Biochemist: The target is a bacterial demethylrebeccamycin-D-glucose O-methyltransferase.

Target sequence: MRDHSAAIAGYWDAAAASFDEEPDHGLRADATRAAWAALLRSWLPAPPAEVLDAGCGTGSLSLLLAEDGHRVVGVDLSQKMIQRARAKFAAAQVEGRFLVGDAAVPPADGTSFDAVLCRHLIWTLPDPVAALREWVARLRPGGRLVLVEGRWGRSGEGSAPYADGAGGLPWQAGVGAADLAACVRPLVAGLRIEPLSDVQDLWGGAAVSDERYALIGEAGEIRG

Starting binder: GMTIEELDEEEERFEEELIEAHEEIKRMISEVAEELKRRTGDPEAVERIERKAYRLKMSVMGSFFSQYYAAEDIFEEMREELERER

Predicted complex (target, then binder):
Amino acid sequence: MRDHSAAIAGYWDAAAASFDEEPDHGLRADATRAAWAALLRSWLPAPPAEVLDAGCGTGSLSLLLAEDGHRVVGVDLSQKMIQRARAKFAAAQVEGRFLVGDAAVPPADGTSFDAVLCRHLIWTLPDPVAALREWVARLRPGGRLVLVEGRWGRSGEGSAPYADGAGGLPWQAGVGAADLAACVRPLVAGLRIEPLSDVQDLWGGAAVSDERYALIGEAGEIRG
Amino acid sequence: GMTIEELDEEEERFEEELIEAHEEIKRMISEVAEELKRRTGDPEAVERIERKAYRLKMSVMGSFFSQYYAAEDIFEEMREELERER
């Protein structure tokens, strides 16, 4: 049986060399780096917390978390992304754990997390609701799900599940905050949405015209 | 006829070509954006070019994933047909 994740990994392997050229990926500008660090502190529990960075890419957000004293596990399908993340951690002399794997179904080693962070991954998934359920299942009671997403297509284009015809992505043009919240609300005890489009420092000082936001959800305190 | 192994090789080649095509389109978008930015002296135009190039590259990436999953369905159906013929 063919491993379909290998082709997706190949896609991201091809993108890895230039991935950090985007301001919000590489975090090269001090103002942009500081803006992301401040938001992560506001979204996550106080360090030390165990945090899963699902779809960690080259590890820029993971690095901010580790520098704040969190214990980070990063998962990405791309070996080349993971290699770059490990190099960043080595250069910064911080500890972190990076695994090559499917972030939508993180390795089942029994580890529970105080938070799951996922930035700009869910639009690439053929079954985003299944991934959301999996991520919430990995949270400790009272843990936090932090989703940083957006929509760059027309209103509604990426909000409906694919119902007919050929395979495709339900959210290929991103997902609006209301639609994502509707999917997450049944899985968590509470959630809030924080608009990010107008926070120019996050985007390298540039104005953006598309919807960008964070959704923060809290897992329930009681587990059956 | 075609073997399962030959079908898998065709699928891998298709996937490699799909990745290369989409990366090339993204490179072309970046090159055009950089040239237009070099030719303008207007900071507001630079920002508009950056935003449009970003949105266009995101659209290209979405097309890759949609095309990949659609093709995956086709190859899987073909694989199932070959298994029935054995």

Structural biologist: Every structure and binding outcome here is computed, not measured.

Biochemist: How does the binder mutant Tyr69→Asn/Ala70→Asp fare?

Structural biologist: Predicted binding is weaker. Tyr69 rests against target Pro126 and Leu169, while Ala70 only grazes the target. The mutant cannot be placed reliably, so lost hydrophobic packing is only an inference.

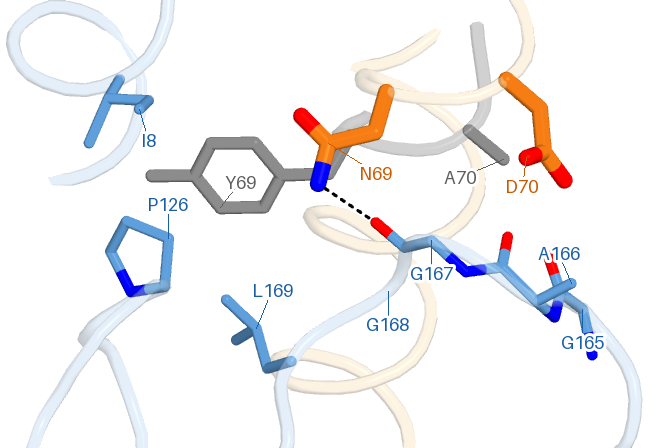
Tyr69→Asn/Ala70→Asp near target Pro126 and Leu169, with old side chains gray, new ones orange and target residues blue. The close-ups each come from a single predicted structure, whose polar contacts are dashed; the text follows the consensus of the predictions, so the two can differ.

Biochemist: And Glu23→Lys/Arg51→Glu/Tyr69→Ile?

Structural biologist: It comes out behind in the prediction. Glu23 originally meets target Ala14, and Arg51 meets target Val208. With no dependable pose, I can't separate the two charge reversals from the loss of the Tyr69 ring.

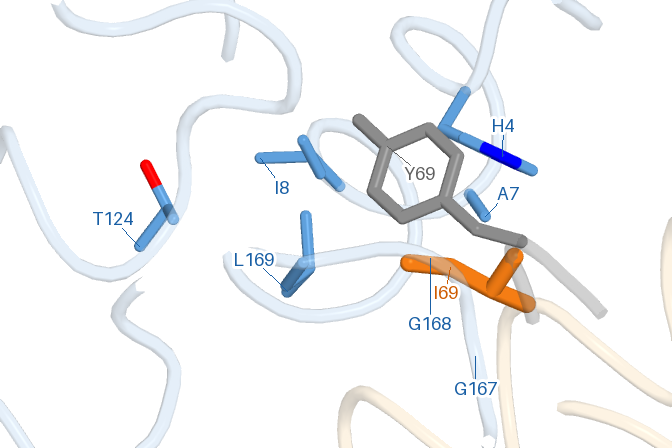
Tyr69→Ile near target Ile8, Thr124 and Leu169.

Biochemist: What about Met58→Ser alone?

Structural biologist: Computed binding hardly moves, so the parent sequence stays. Methionine lies against target Trp123 and Trp152, whereas serine makes no lasting contact. That packing appears dispensable here.

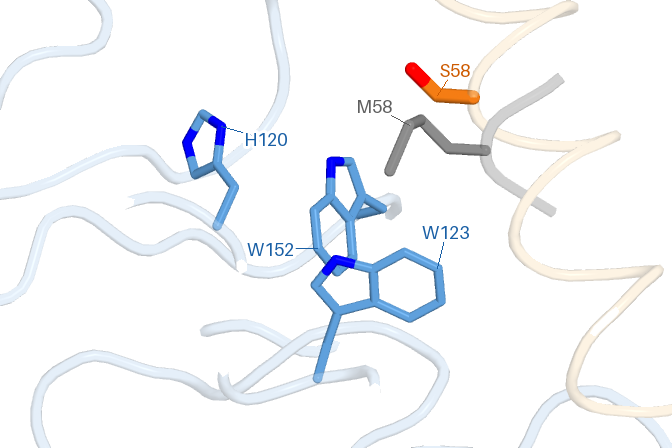
Met58→Ser near target His120, Trp123 and Trp152.

Biochemist: What does Glu15→Lys/Glu23→Trp/Tyr69→Asn do?

Structural biologist: It is predicted to impair binding. Glu15 forms a salt bridge with target Arg2, which lysine could repel, and the Tyr69 ring is gone again. The new arrangement is uncertain, and no single swap can be blamed.

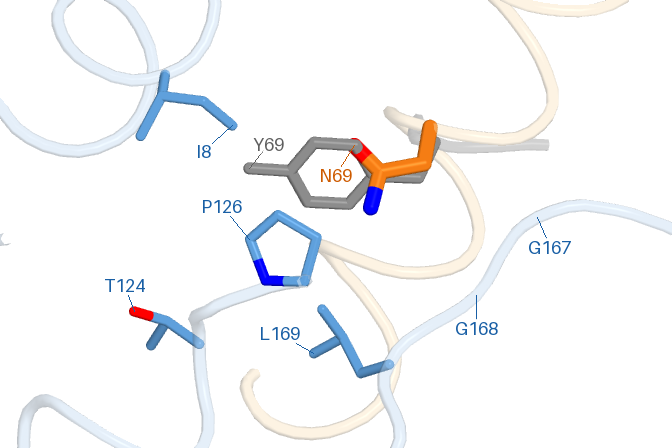
Tyr69→Asn overlaid on the parent's pose, near target Pro126 and Leu169.

Biochemist: And Ile19→Leu/Lys57→Asn/Tyr68→Arg?

Structural biologist: Computed binding goes down. In the parent, Ile19 touches target Gly10 and Tyr11, Lys57 pairs with target Glu22, and Tyr68 covers target Ala7 and Ile8 while hydrogen bonding to the His4 backbone. Losing a salt bridge or putting charge on a nonpolar patch could hurt, but no clear pose emerges.

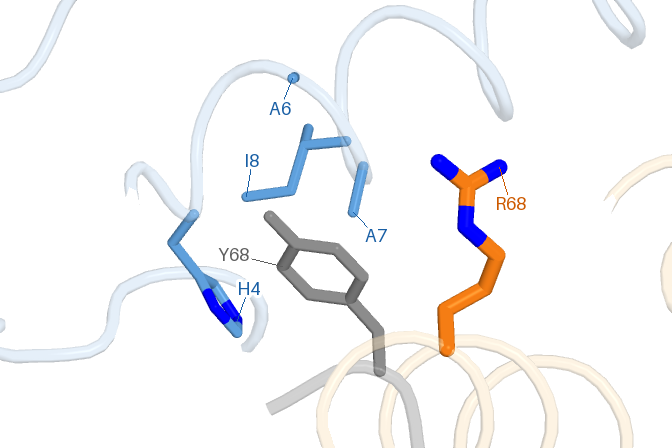
Tyr68→Arg near target His4, Ala7 and Ile8.

Biochemist: How about Glu12→Ile?

Structural biologist: Predicted binding is about the same, and the swap isn't kept. Isoleucine leans on target Arg2, which glutamate only brushes, but the added contact brings no evident benefit.

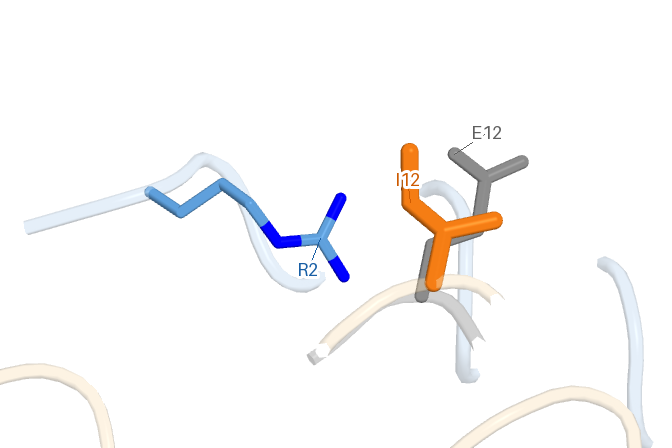
Glu12→Ile beside target Arg2.

Biochemist: What happens with Phe65→Asp?

Structural biologist: It is predicted to destabilize the complex. Phe65 sits among target Ile8, Tyr11, Trp12, Trp123, Thr124 and Leu169. The mutant has no trustworthy pose, but burying a carboxylate in that largely hydrophobic pocket would probably be costly.

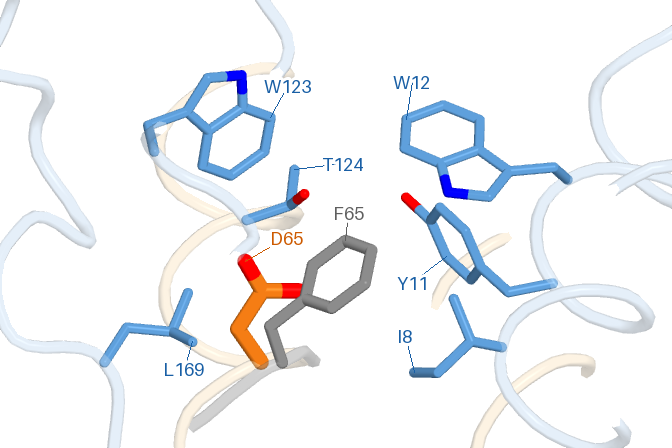
Phe65→Asp overlaid on the parent's pose, among target Ile8, Trp12 and Trp123.

Biochemist: And Tyr54→Phe/Tyr69→Trp?

Structural biologist: It comes out level, leaving the parent sequence in place. Phe54 still meets target Arg212, suggesting the hydroxyl is unnecessary. Trp69 keeps target Leu169 and trades Pro126 for His4 and Gly167, so another aromatic seems acceptable there.

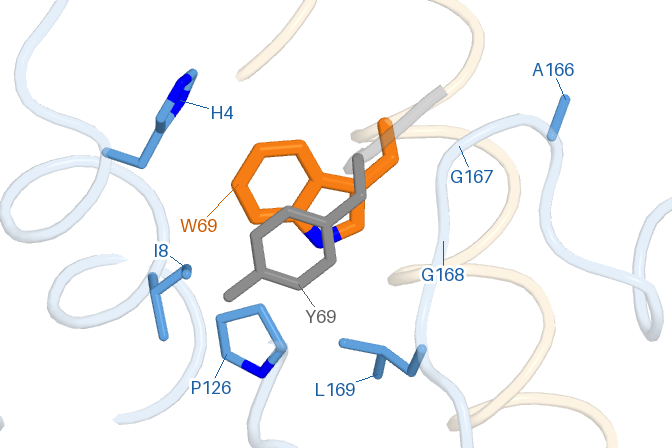
Tyr69→Trp near target His4, Gly167 and Leu169.

Biochemist: What about Met58→Val/Tyr68→Gln?

Structural biologist: Predicted binding is weaker. The new contacts are unresolved. Since serine is tolerated at 58, I suspect polar glutamine against target Ala7 and Ile8, although valine, a poorer helix former than methionine, could contribute.

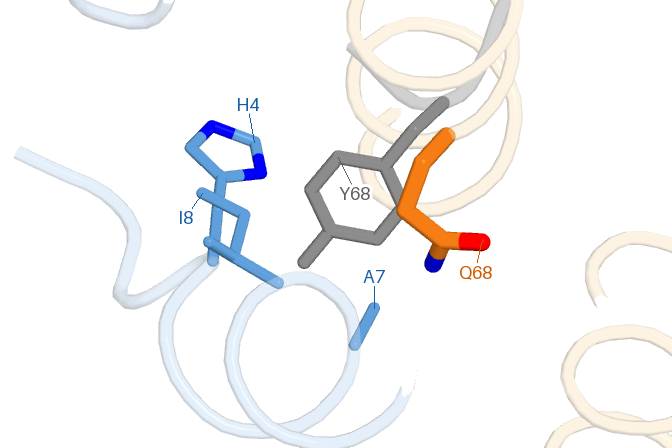
Tyr68→Gln near target His4, Ala7 and Ile8.

Biochemist: And Glu23→Met?

Structural biologist: Computed binding goes up sharply, and this becomes the parent sequence. From the binder's first helix, glutamate reaches only target Ala14, whereas methionine spans Tyr11, Ala14 and Ala15. A flexible nonpolar chain probably suits this helical face because it covers the surface without stripping water from a charge.

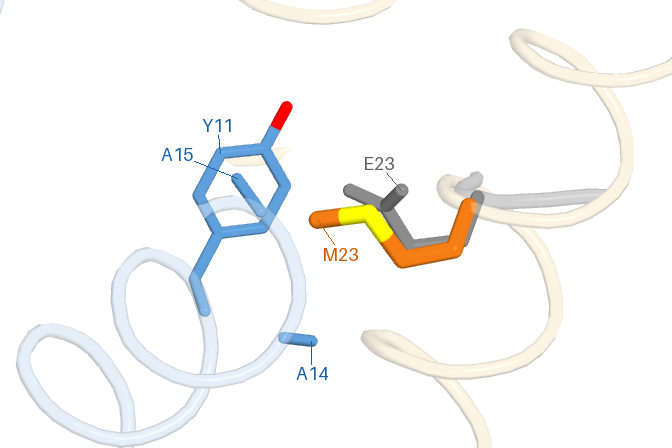
Glu23→Met near target Tyr11, Ala14 and Ala15.

Biochemist: What does Glu47→Arg do on that background?

Structural biologist: The prediction is essentially unchanged, so the parent stays. Glutamate only skims target Ala207, and arginine finds no steady partner.

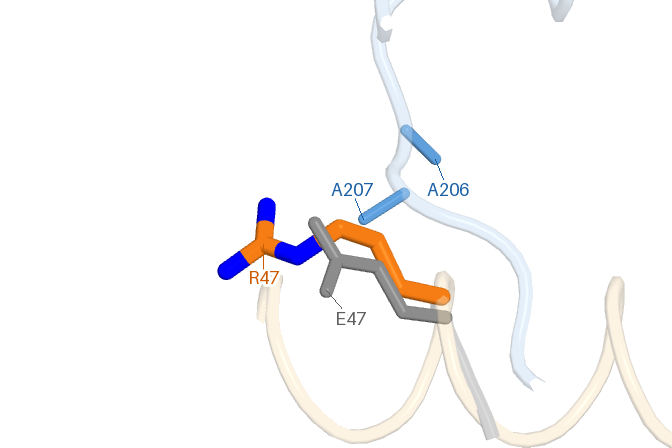
Glu47→Arg near target Ala206 and Ala207.

Biochemist: How about Met61→Lys/Tyr69→Asp?

Structural biologist: That mutant comes out far behind in the prediction. Met61 nestles against target Trp12 and Trp123, while Tyr69 contacts target Pro126, Gly167 and Leu169 and hydrogen bonds to the Thr124 backbone. Both swaps bring charge to nonpolar surfaces, a plausible cause, though the mutant's placement is uncertain.

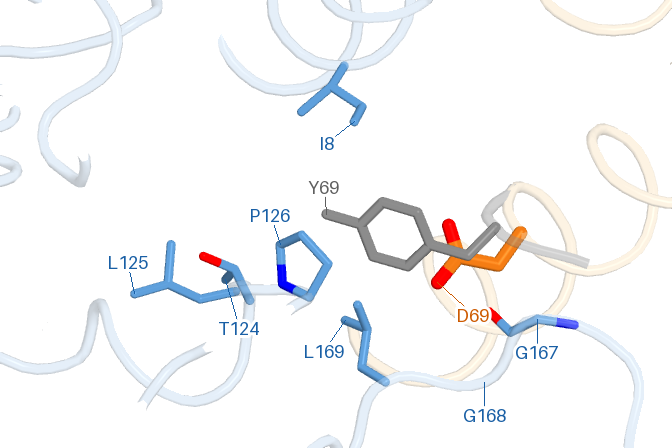
Tyr69→Asp near target Thr124, Pro126 and Leu169.

Biochemist: And Glu47→Arg/Tyr68→Ile?

Structural biologist: It is predicted to improve binding, and both swaps enter the parent sequence. Arg47 scarcely reaches target Ala207 and is neutral alone, which points to Ile68. Isoleucine lies against target His4 and Ala7, giving up the backbone hydrogen bond and the Ile8 contact. Nearby, Phe65 regains target Trp123 and Tyr69 gains target His4, so a smaller side chain may let its neighbors settle.

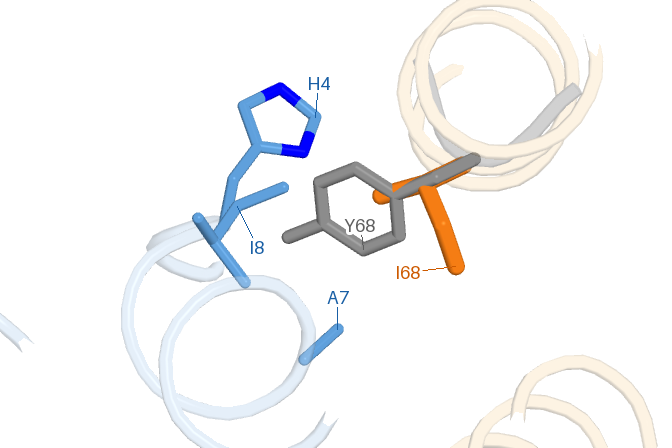
Tyr68→Ile near target His4, Ala7 and Ile8.

Biochemist: What about Ser59→Met?

Structural biologist: Computed binding holds steady, and the swap is left out. Serine has no persistent contact, and even the longer methionine only grazes target Trp152.

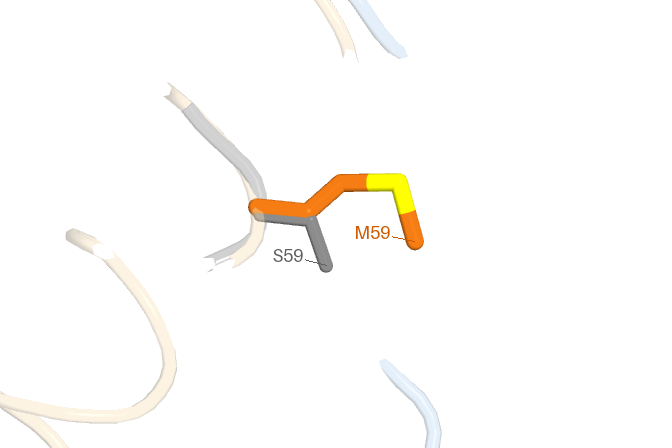
Ser59→Met, with no target residue close enough to be drawn.

Biochemist: How does Ile68→Phe/Glu72→Val fare?

Structural biologist: Predicted binding is weaker. Phe68 adds contact with target Ile8, but Val72, while still touching target His4, cannot make glutamate's hydrogen bond to it. Binder Arg55 also loses its bond to the target Trp152 backbone. Either the lost polar contacts or the renewed bulk at 68 could be responsible.

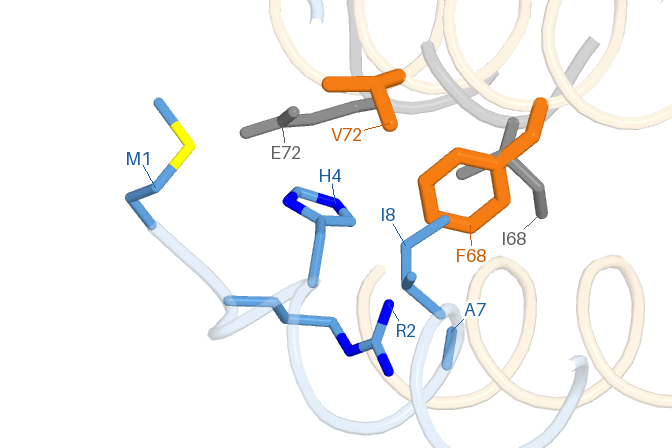
Ile68→Phe/Glu72→Val near target His4, Ala7 and Ile8.

Biochemist: And Arg55→Asn/Tyr69→Lys?

Structural biologist: Computed binding goes down steeply. The shorter Asn55 loses the hydrogen bond to the target Trp152 backbone. Lys69 holds none of tyrosine's contacts with target His4, Thr124, Pro126, Gly168 and Leu169. That fits a preference for a ring at 69, though neither swap is isolated.

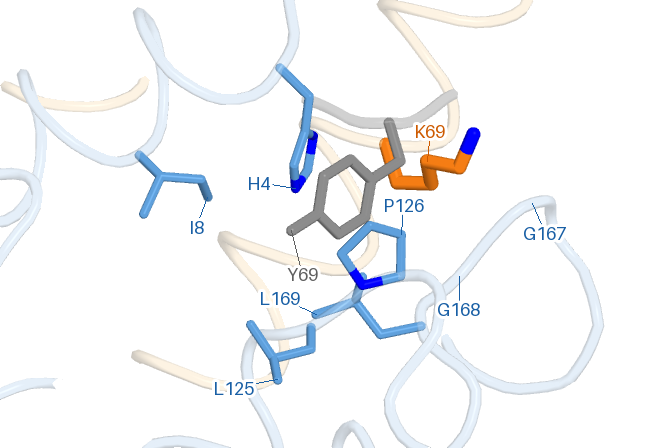
Tyr69→Lys near target His4, Pro126 and Leu169.

Biochemist: What does Phe64→Ile do?

Structural biologist: It is predicted to destabilize the complex severely. Both side chains touch target Tyr11, so the contacts don't explain the drop. Perhaps a flat ring fits against that tyrosine in a way branched isoleucine cannot.

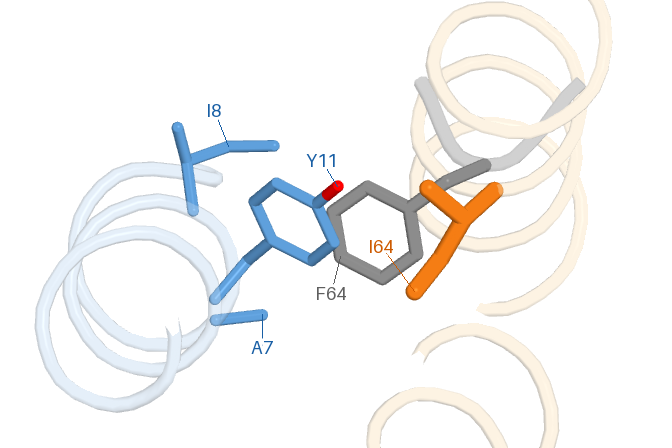
Phe64→Ile near target Ala7, Ile8 and Tyr11.

Biochemist: And Arg51→Gly/Ser63→Gly/Phe65→Tyr?

Structural biologist: It comes out ahead in the prediction, and all three swaps are kept. Tyr65 stays against target Ile8, Trp123, Thr124 and Leu169 and adds a hydrogen bond to Trp12. Gly51 largely lets go of target Ser209, while position 63 only brushes target Gln172 either way. The new bond is an appealing explanation, but the glycines may contribute, and binder Lys26 and Tyr69 lose hydrogen bonds elsewhere.

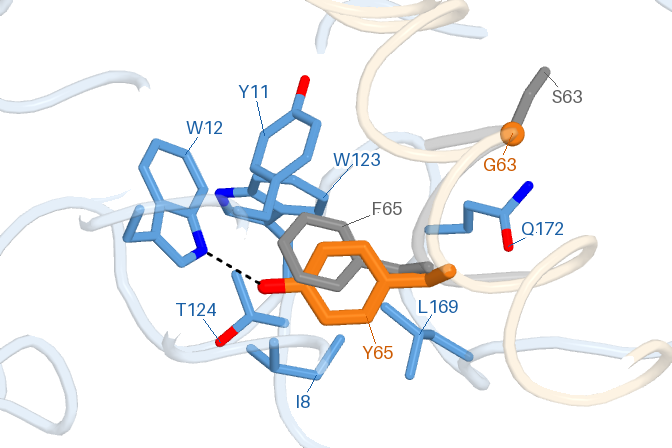
Phe65→Tyr/Ser63→Gly near target Trp12, Trp123 and Gln172.

Biochemist: Which design is best overall?

Structural biologist: That last mutant, whose predicted binding is far stronger than the starting binder's. It carries Glu23→Met/Glu47→Arg/Arg51→Gly/Ser63→Gly/Phe65→Tyr/Tyr68→Ile.

Final binder: GMTIEELDEEEERFEEELIEAHMEIKRMISEVAEELKRRTGDPEAVRRIEGKAYRLKMSVMGGFYSQIYAAEDIFEEMREELERER

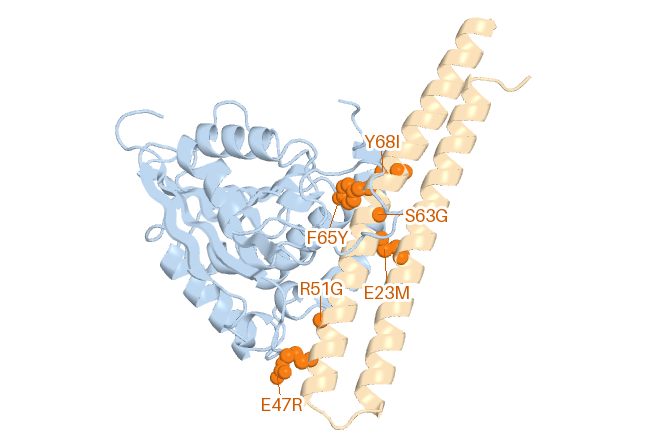
The final complex, with the target pale blue, the binder pale orange and side chains that differ from the start as orange spheres.

Biochemist: So what does this target want from a binder?

Structural biologist: The predictions favor nonpolar coverage of the target helix from Ala7 to Ala15 and the neighboring Trp123 and Leu169. The binder's first helix supplies Ile19 and Met23, with methionine much preferred to glutamate at 23. Its second helix supplies Met61, aromatic rings at 64, 65 and 69, and a compact hydrophobic residue at 68. Polar links accompany this core: Tyr65 to target Trp12, Lys57 to target Glu22, and Glu72 to target His4.

Single swaps argue against aspartate at 65 and isoleucine at 64. Combined swaps suggest, less directly, avoiding charged or small polar residues at 61, 68 and 69. Binder positions 12, 47, 58 and 59 look more forgiving, as their individual swaps leave predicted binding about where it is.